Biochemist: Which surface does this 89-residue minibinder cover on its target, a helix-turn-helix transcriptional regulator from Actinomycetes?
The target sequence: MDLRVAVYVRKMVLRLGVEALLSAVPFVEGTHDCESWNRVEELARAGDIDALIVHESDAHALDDEALELVRRKAKVLVLLEDRHALKILSSGLLVDGLLMEDELTEASLTDALRRITAGEIPMPAVLTRELIERAGAPSPWPLRHRSAQNLTPREMETLGLLAEGLGNKQIARRLQISSHGAKRIVASVLLKLGSPNRTTAVVTAVQAGLITLDREQRPSA
The starting binder: MDEKIRELIEAFLESEDEDDFNRRLDELEEKYGRSYFFQMALQGLRVAAFLPAEEAREIFEELIEYAPEKYKEGLREFLKEWEKRRAAA

Structural biologist: It covers a largely nonpolar helix of the target, Met12 to Ala24, along with neighbouring Lys11 and a stretch from Glu101 to Glu106. The binder uses its third and fourth helices and the loop before the third. All structures and binding outcomes here are computed, not measured.

Biochemist: In the first trial, the binder's Tyr36, in helix 3, lies against the target's Leu14, Gly17, Val18, Leu21, Glu101 and Leu104. It hydrogen-bonds to the backbone of Leu14, and its own backbone pairs with that of Leu104. How does Tyr36→Lys change binding?

Structural biologist: It erodes predicted binding severely, leaving no reliable bound arrangement. Lysine probably fills this greasy pocket poorly and brings a charge that is costly to bury.

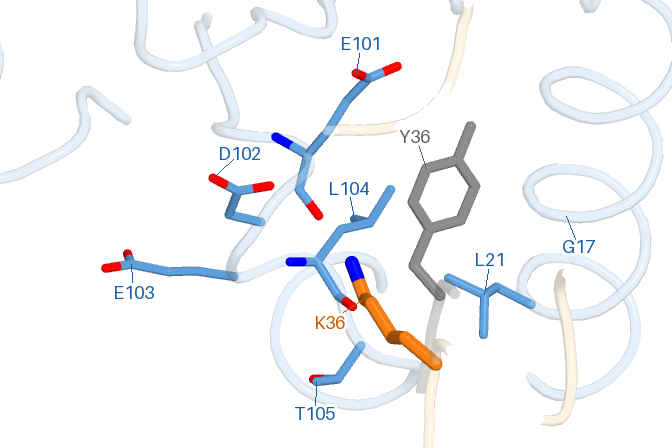
Tyr36→Lys overlaid on the earlier pose near Gly17, Leu21, Glu101 and Leu104, with the old side chain gray, the new one orange and target residues blue. The close-ups each come from a single predicted structure, whose polar contacts are dashed; some don't hold up in repeat predictions, and the text doesn't count them.

Biochemist: The binder's Glu62, in helix 4, rests on the target's Val13 and hydrogen-bonds to its backbone. Does Glu62→Arg make the binder stick better?

Structural biologist: No, predicted binding is far worse, and the placement becomes uncertain. A carboxylate can accept a hydrogen bond from a backbone NH, whereas arginine's side chain is a donor, which may explain the loss.

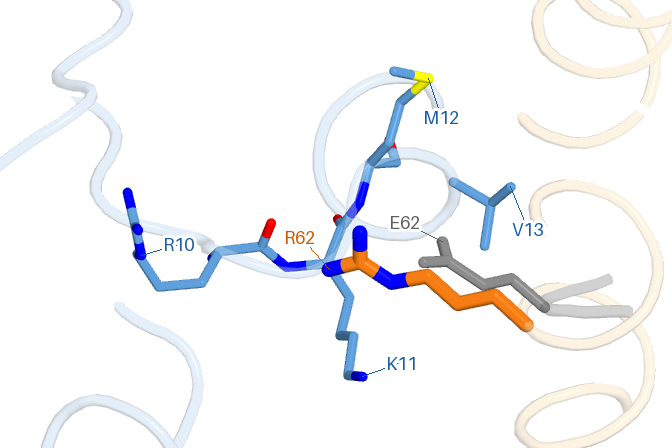
Glu62→Arg overlaid on the earlier pose, beside the target's Arg10, Lys11, Met12 and Val13.

Biochemist: Met40, in binder helix 3, touches the target's Val13 and Leu14. What is the effect of Met40→Leu?

Structural biologist: Strongly negative in the prediction, with no trustworthy complex. Both residues are hydrophobic, so shape may be the issue: branched leucine might not fit where slender, flexible methionine does.

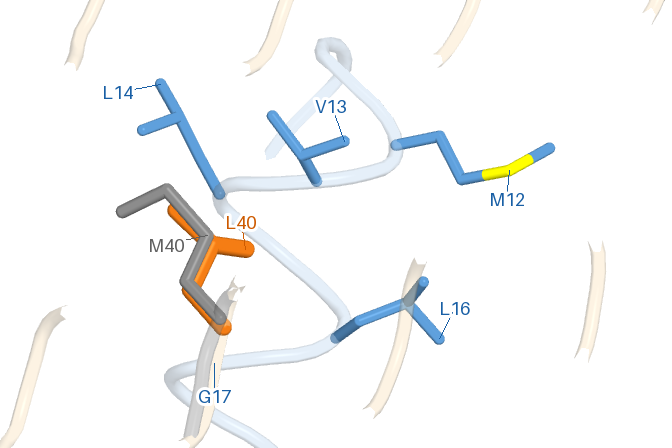
Met40→Leu overlaid on the earlier pose, near the target's Val13, Leu14 and Leu16.

Biochemist: Back to the binder's Glu62 and its hold on the target's Val13. With Glu62→Leu, is binding tightened or loosened?

Structural biologist: Greatly loosened, by the look of the model, which cannot settle on a pose. Leucine could touch valine, but it has nothing to offer the backbone, again suggesting that the hydrogen bond matters.

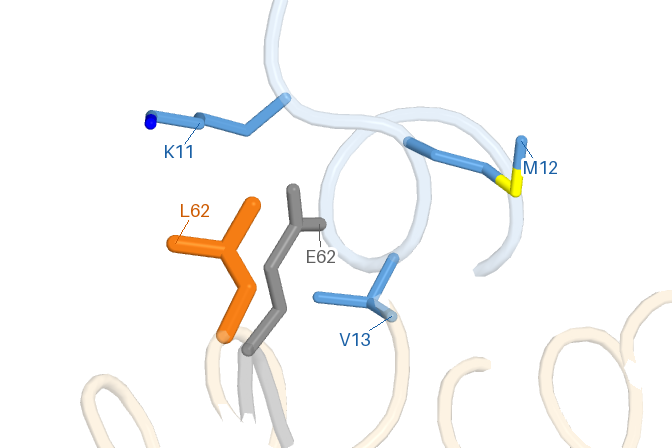
Glu62→Leu overlaid on the earlier pose, beside the target's Lys11, Met12 and Val13.

Biochemist: Does Met40→Gln, replacing the binder methionine against the target's Val13 and Leu14, leave binding better or worse than in the working design?

Structural biologist: Much worse, as computed, and no dependable interface emerges. Glutamine has roughly methionine's reach, but its amide is polar. Taken with leucine, this suggests that the spot needs both the shape and the greasiness of methionine.

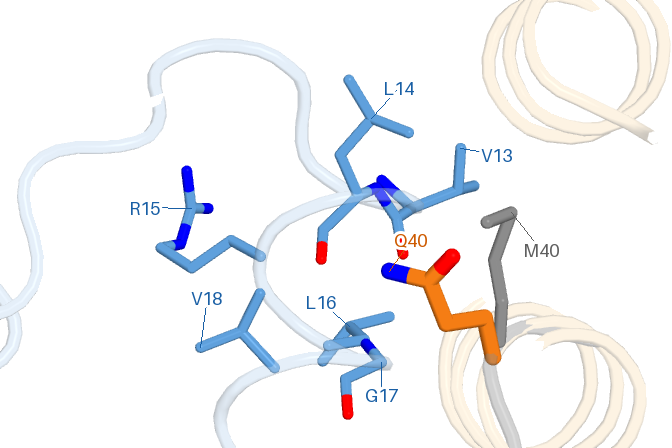
Met40→Gln overlaid on the earlier pose, near the target's Val13, Leu14 and Gly17.

Biochemist: Does Glu62→Phe, putting a ring where the binder's glutamate meets the target's Val13 and its backbone, enhance binding?

Structural biologist: No, it sharply reduces predicted binding, and the docking is unreliable. Extra nonpolar surface apparently cannot replace the hydrogen bond acceptor, and the ring may also crowd the site.

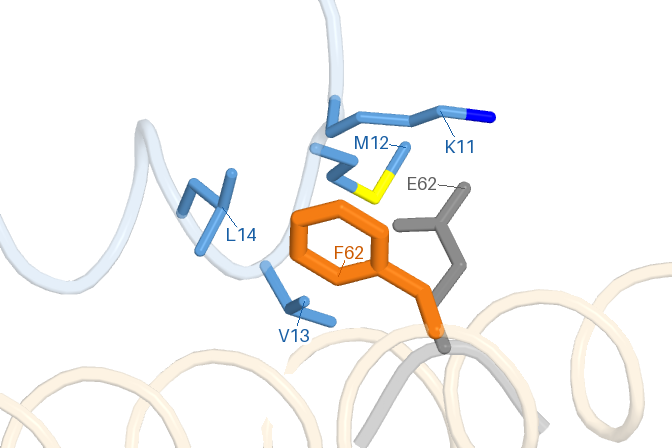
Glu62→Phe overlaid on the earlier pose, beside the target's Lys11, Met12, Val13 and Leu14.

Biochemist: Further along binder helix 4, Tyr66 leans on the target's Lys11 and Leu14. What does Tyr66→Lys do to binding?

Structural biologist: It is predicted to erode it badly, with no credible pose. The new positive charge would sit near the target's Lys11, so repulsion is a plausible cause.

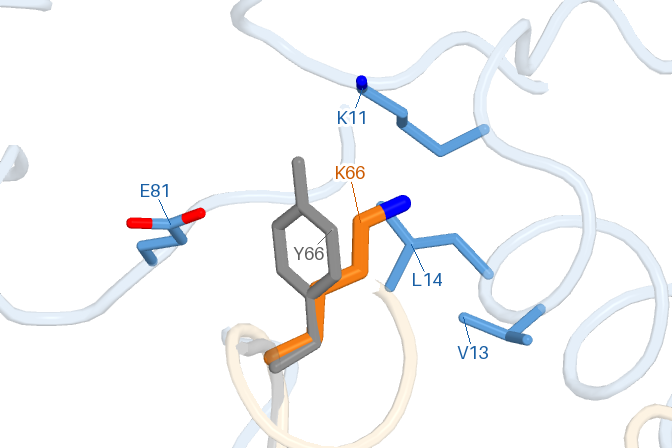
Tyr66→Lys overlaid on the earlier pose, among the target's Lys11, Val13, Leu14 and Glu81.

Biochemist: Take that same tyrosine against the target's Lys11 and Leu14. Does Tyr66→Asp help the binder stick?

Structural biologist: No, modelled binding is far worse, and the binder has no well-defined position. The charge should suit Lys11, but aspartate may be too short to pair with it while covering Leu14. The starting sequence is still the working design.

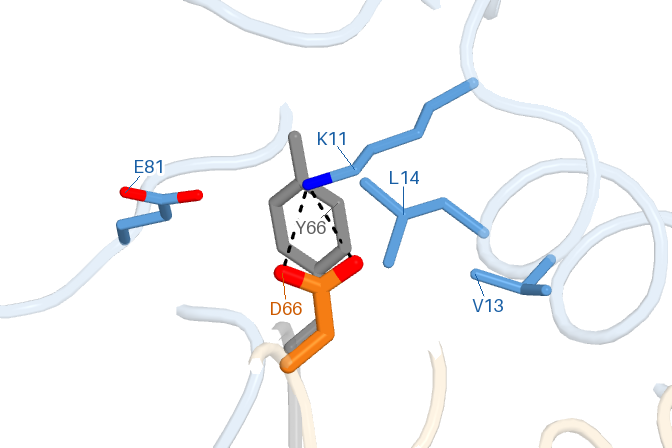
Tyr66→Asp with the target's Lys11, Val13, Leu14 and Glu81.

Biochemist: The binder's Tyr36 fills the pocket around the target's Val18, Leu21 and Leu104, and hydrogen-bonds to the backbone of Leu14. What is the effect of Tyr36→Phe?

Structural biologist: Positive, according to the prediction, so it joins the working design. Phenylalanine keeps the ring's contacts and the backbone pairing with Leu104, giving up the hydrogen bond to Leu14. In so nonpolar a pocket, that bond may not repay the cost of taking the hydroxyl out of water.

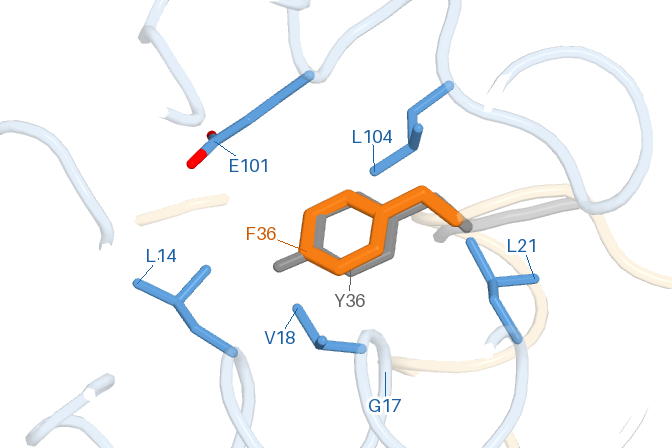
Tyr36→Phe among the target's Leu14, Gly17, Val18, Leu21, Glu101 and Leu104.

Biochemist: With Phe36 in place, the binder's Glu62 still touches the target's Val13 and bonds to its backbone. Does Glu62→Arg tighten or loosen binding on this background?

Structural biologist: It looks far looser in the model, once more without a convincing complex. The altered pocket does not seem to compensate for losing the carboxylate, so Glu62 stays.

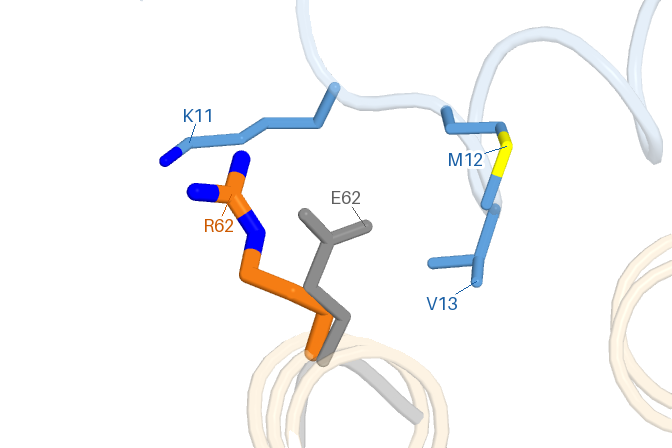
Glu62→Arg overlaid on the earlier pose, next to the target's Lys11, Met12 and Val13.

Biochemist: Ser35, in the binder loop before helix 3, only grazes the target's Leu21, Leu104 and Thr105. Does Ser35→Thr leave binding better or worse?

Structural biologist: Better, as predicted, and the change is kept alongside Phe36. Threonine settles against the target's Thr105. Its added methyl group probably turns a glancing contact into a snug one while retaining a hydroxyl.

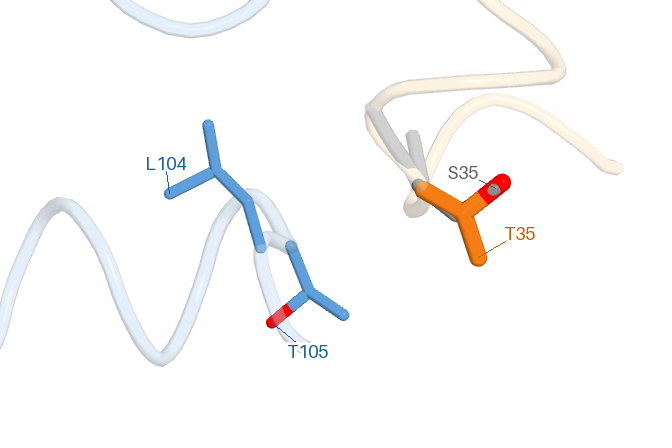
Ser35→Thr beside the target's Leu104 and Thr105.

Biochemist: In the working design, the neighbouring binder residue Arg34 makes a backbone-to-backbone hydrogen bond with the target's Glu106. Does Arg34→Lys enhance binding?

Structural biologist: No, computed binding is essentially unaltered. Lysine makes the same bond, as one would expect for a contact that uses the main chain, and it keeps the positive charge. The working design retains arginine.

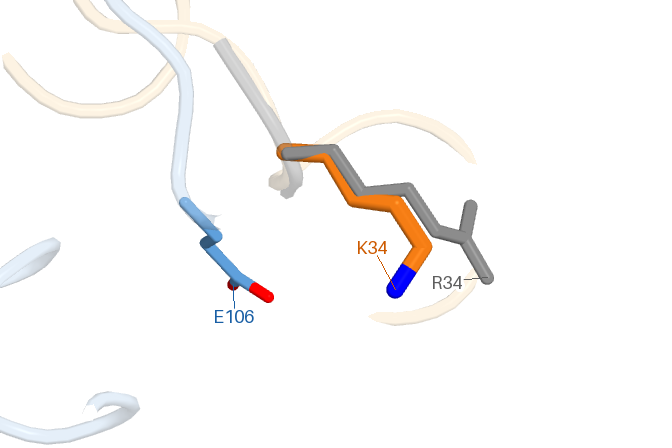
Arg34→Lys beside the target's Glu106.

Biochemist: Ile59, in binder helix 4, sits against the target's Met12. How does Ile59→Glu change binding?

Structural biologist: It heavily erodes predicted binding, and no pose can be trusted. A carboxylate is a poor partner for methionine, so the change likely trades a hydrophobic contact for a partly buried charge.

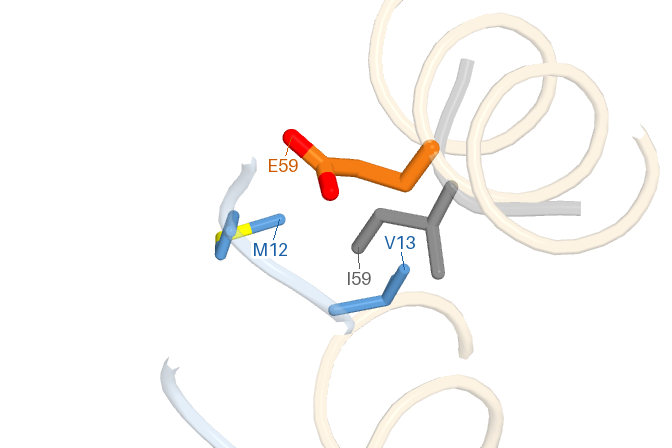
Ile59→Glu overlaid on the earlier pose, near the target's Met12 and Val13.

Biochemist: The binder's Tyr66 now touches the target's Glu81 as well as Lys11 and Leu14. Does Tyr66→Glu make the binder stick better?

Structural biologist: Yes, it improves predicted binding and is carried forward. Glu66 forms a salt bridge with Lys11 and lies against Val13 and Leu14, although it comes close to the like-charged Glu81. One more methylene than aspartate may give it the reach to do both jobs, but aspartate was tried before Phe36 and Thr35 arrived, so the comparison is imperfect. Elsewhere, the binder's Arg34 regains its starting contacts with the target's Ser23 and Ala24, and the binder's Phe37 meets Glu101, so a small overall shift may contribute.

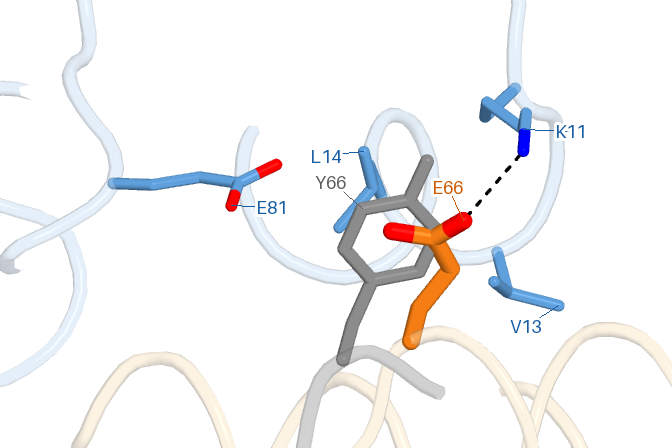
Tyr66→Glu with the target's Lys11, Val13, Leu14 and Glu81.

Biochemist: Gln43, in binder helix 3, rests on the target's Leu16. What is the effect of Gln43→Asp?

Structural biologist: Strongly negative, by the prediction, with the bound arrangement left in doubt. Aspartate is shorter and charged, so it probably covers less of the leucine and places a carboxylate against a nonpolar surface. Gln43 stays.

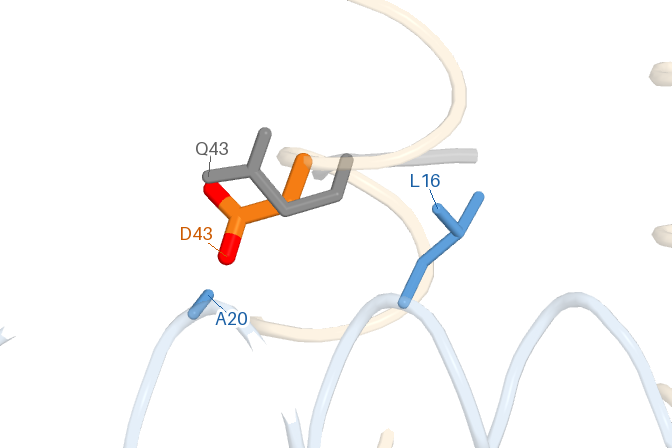
Gln43→Asp overlaid on the earlier pose, near the target's Leu16 and Ala20.

Biochemist: Which design comes out best overall?

Structural biologist: The one carrying Ser35→Thr, Tyr36→Phe and Tyr66→Glu. It is predicted to bind far better than the start, with a confidently modelled interface.
Its sequence: MDEKIRELIEAFLESEDEDDFNRRLDELEEKYGRTFFFQMALQGLRVAAFLPAEEAREIFEELIEEAPEKYKEGLREFLKEWEKRRAAA

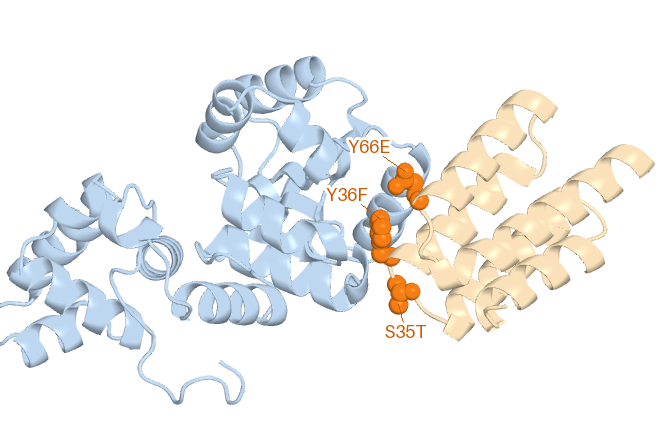
The whole final complex, with the target pale blue, the binder pale orange and the side chains that differ from the start as orange spheres.

Biochemist: So what does this target want from a binder?

Structural biologist: The predictions favor a nonpolar core with carefully placed polar groups at its edge. Binder position 36 does best with phenylalanine, in the pocket lined by the target's Leu14, Val18, Leu21, Leu79 and Leu104. The models also prefer Met40 over the target's Val13 and Leu14, hydrophobic Ile59 against Met12, and neutral Gln43 against Leu16. In the binder's loop, threonine at 35 suits the target's Thr105, while arginine and lysine served about equally at 34.

On helix 4, they favor glutamate at 62, which bonds to the target's backbone at Met12 and Val13 in the final model, and glutamate at 66, which joins the binder's unchanged Glu65 in pairing with the target's Lys11. They disfavor lysine in the pocket, acids at 43 or 59, positive charges at 62 or 66, and nonpolar replacements at 62. Even close chemical relatives can fare poorly in these models, as leucine at 40 and aspartate at 66 suggest, so length and shape deserve as much attention as charge.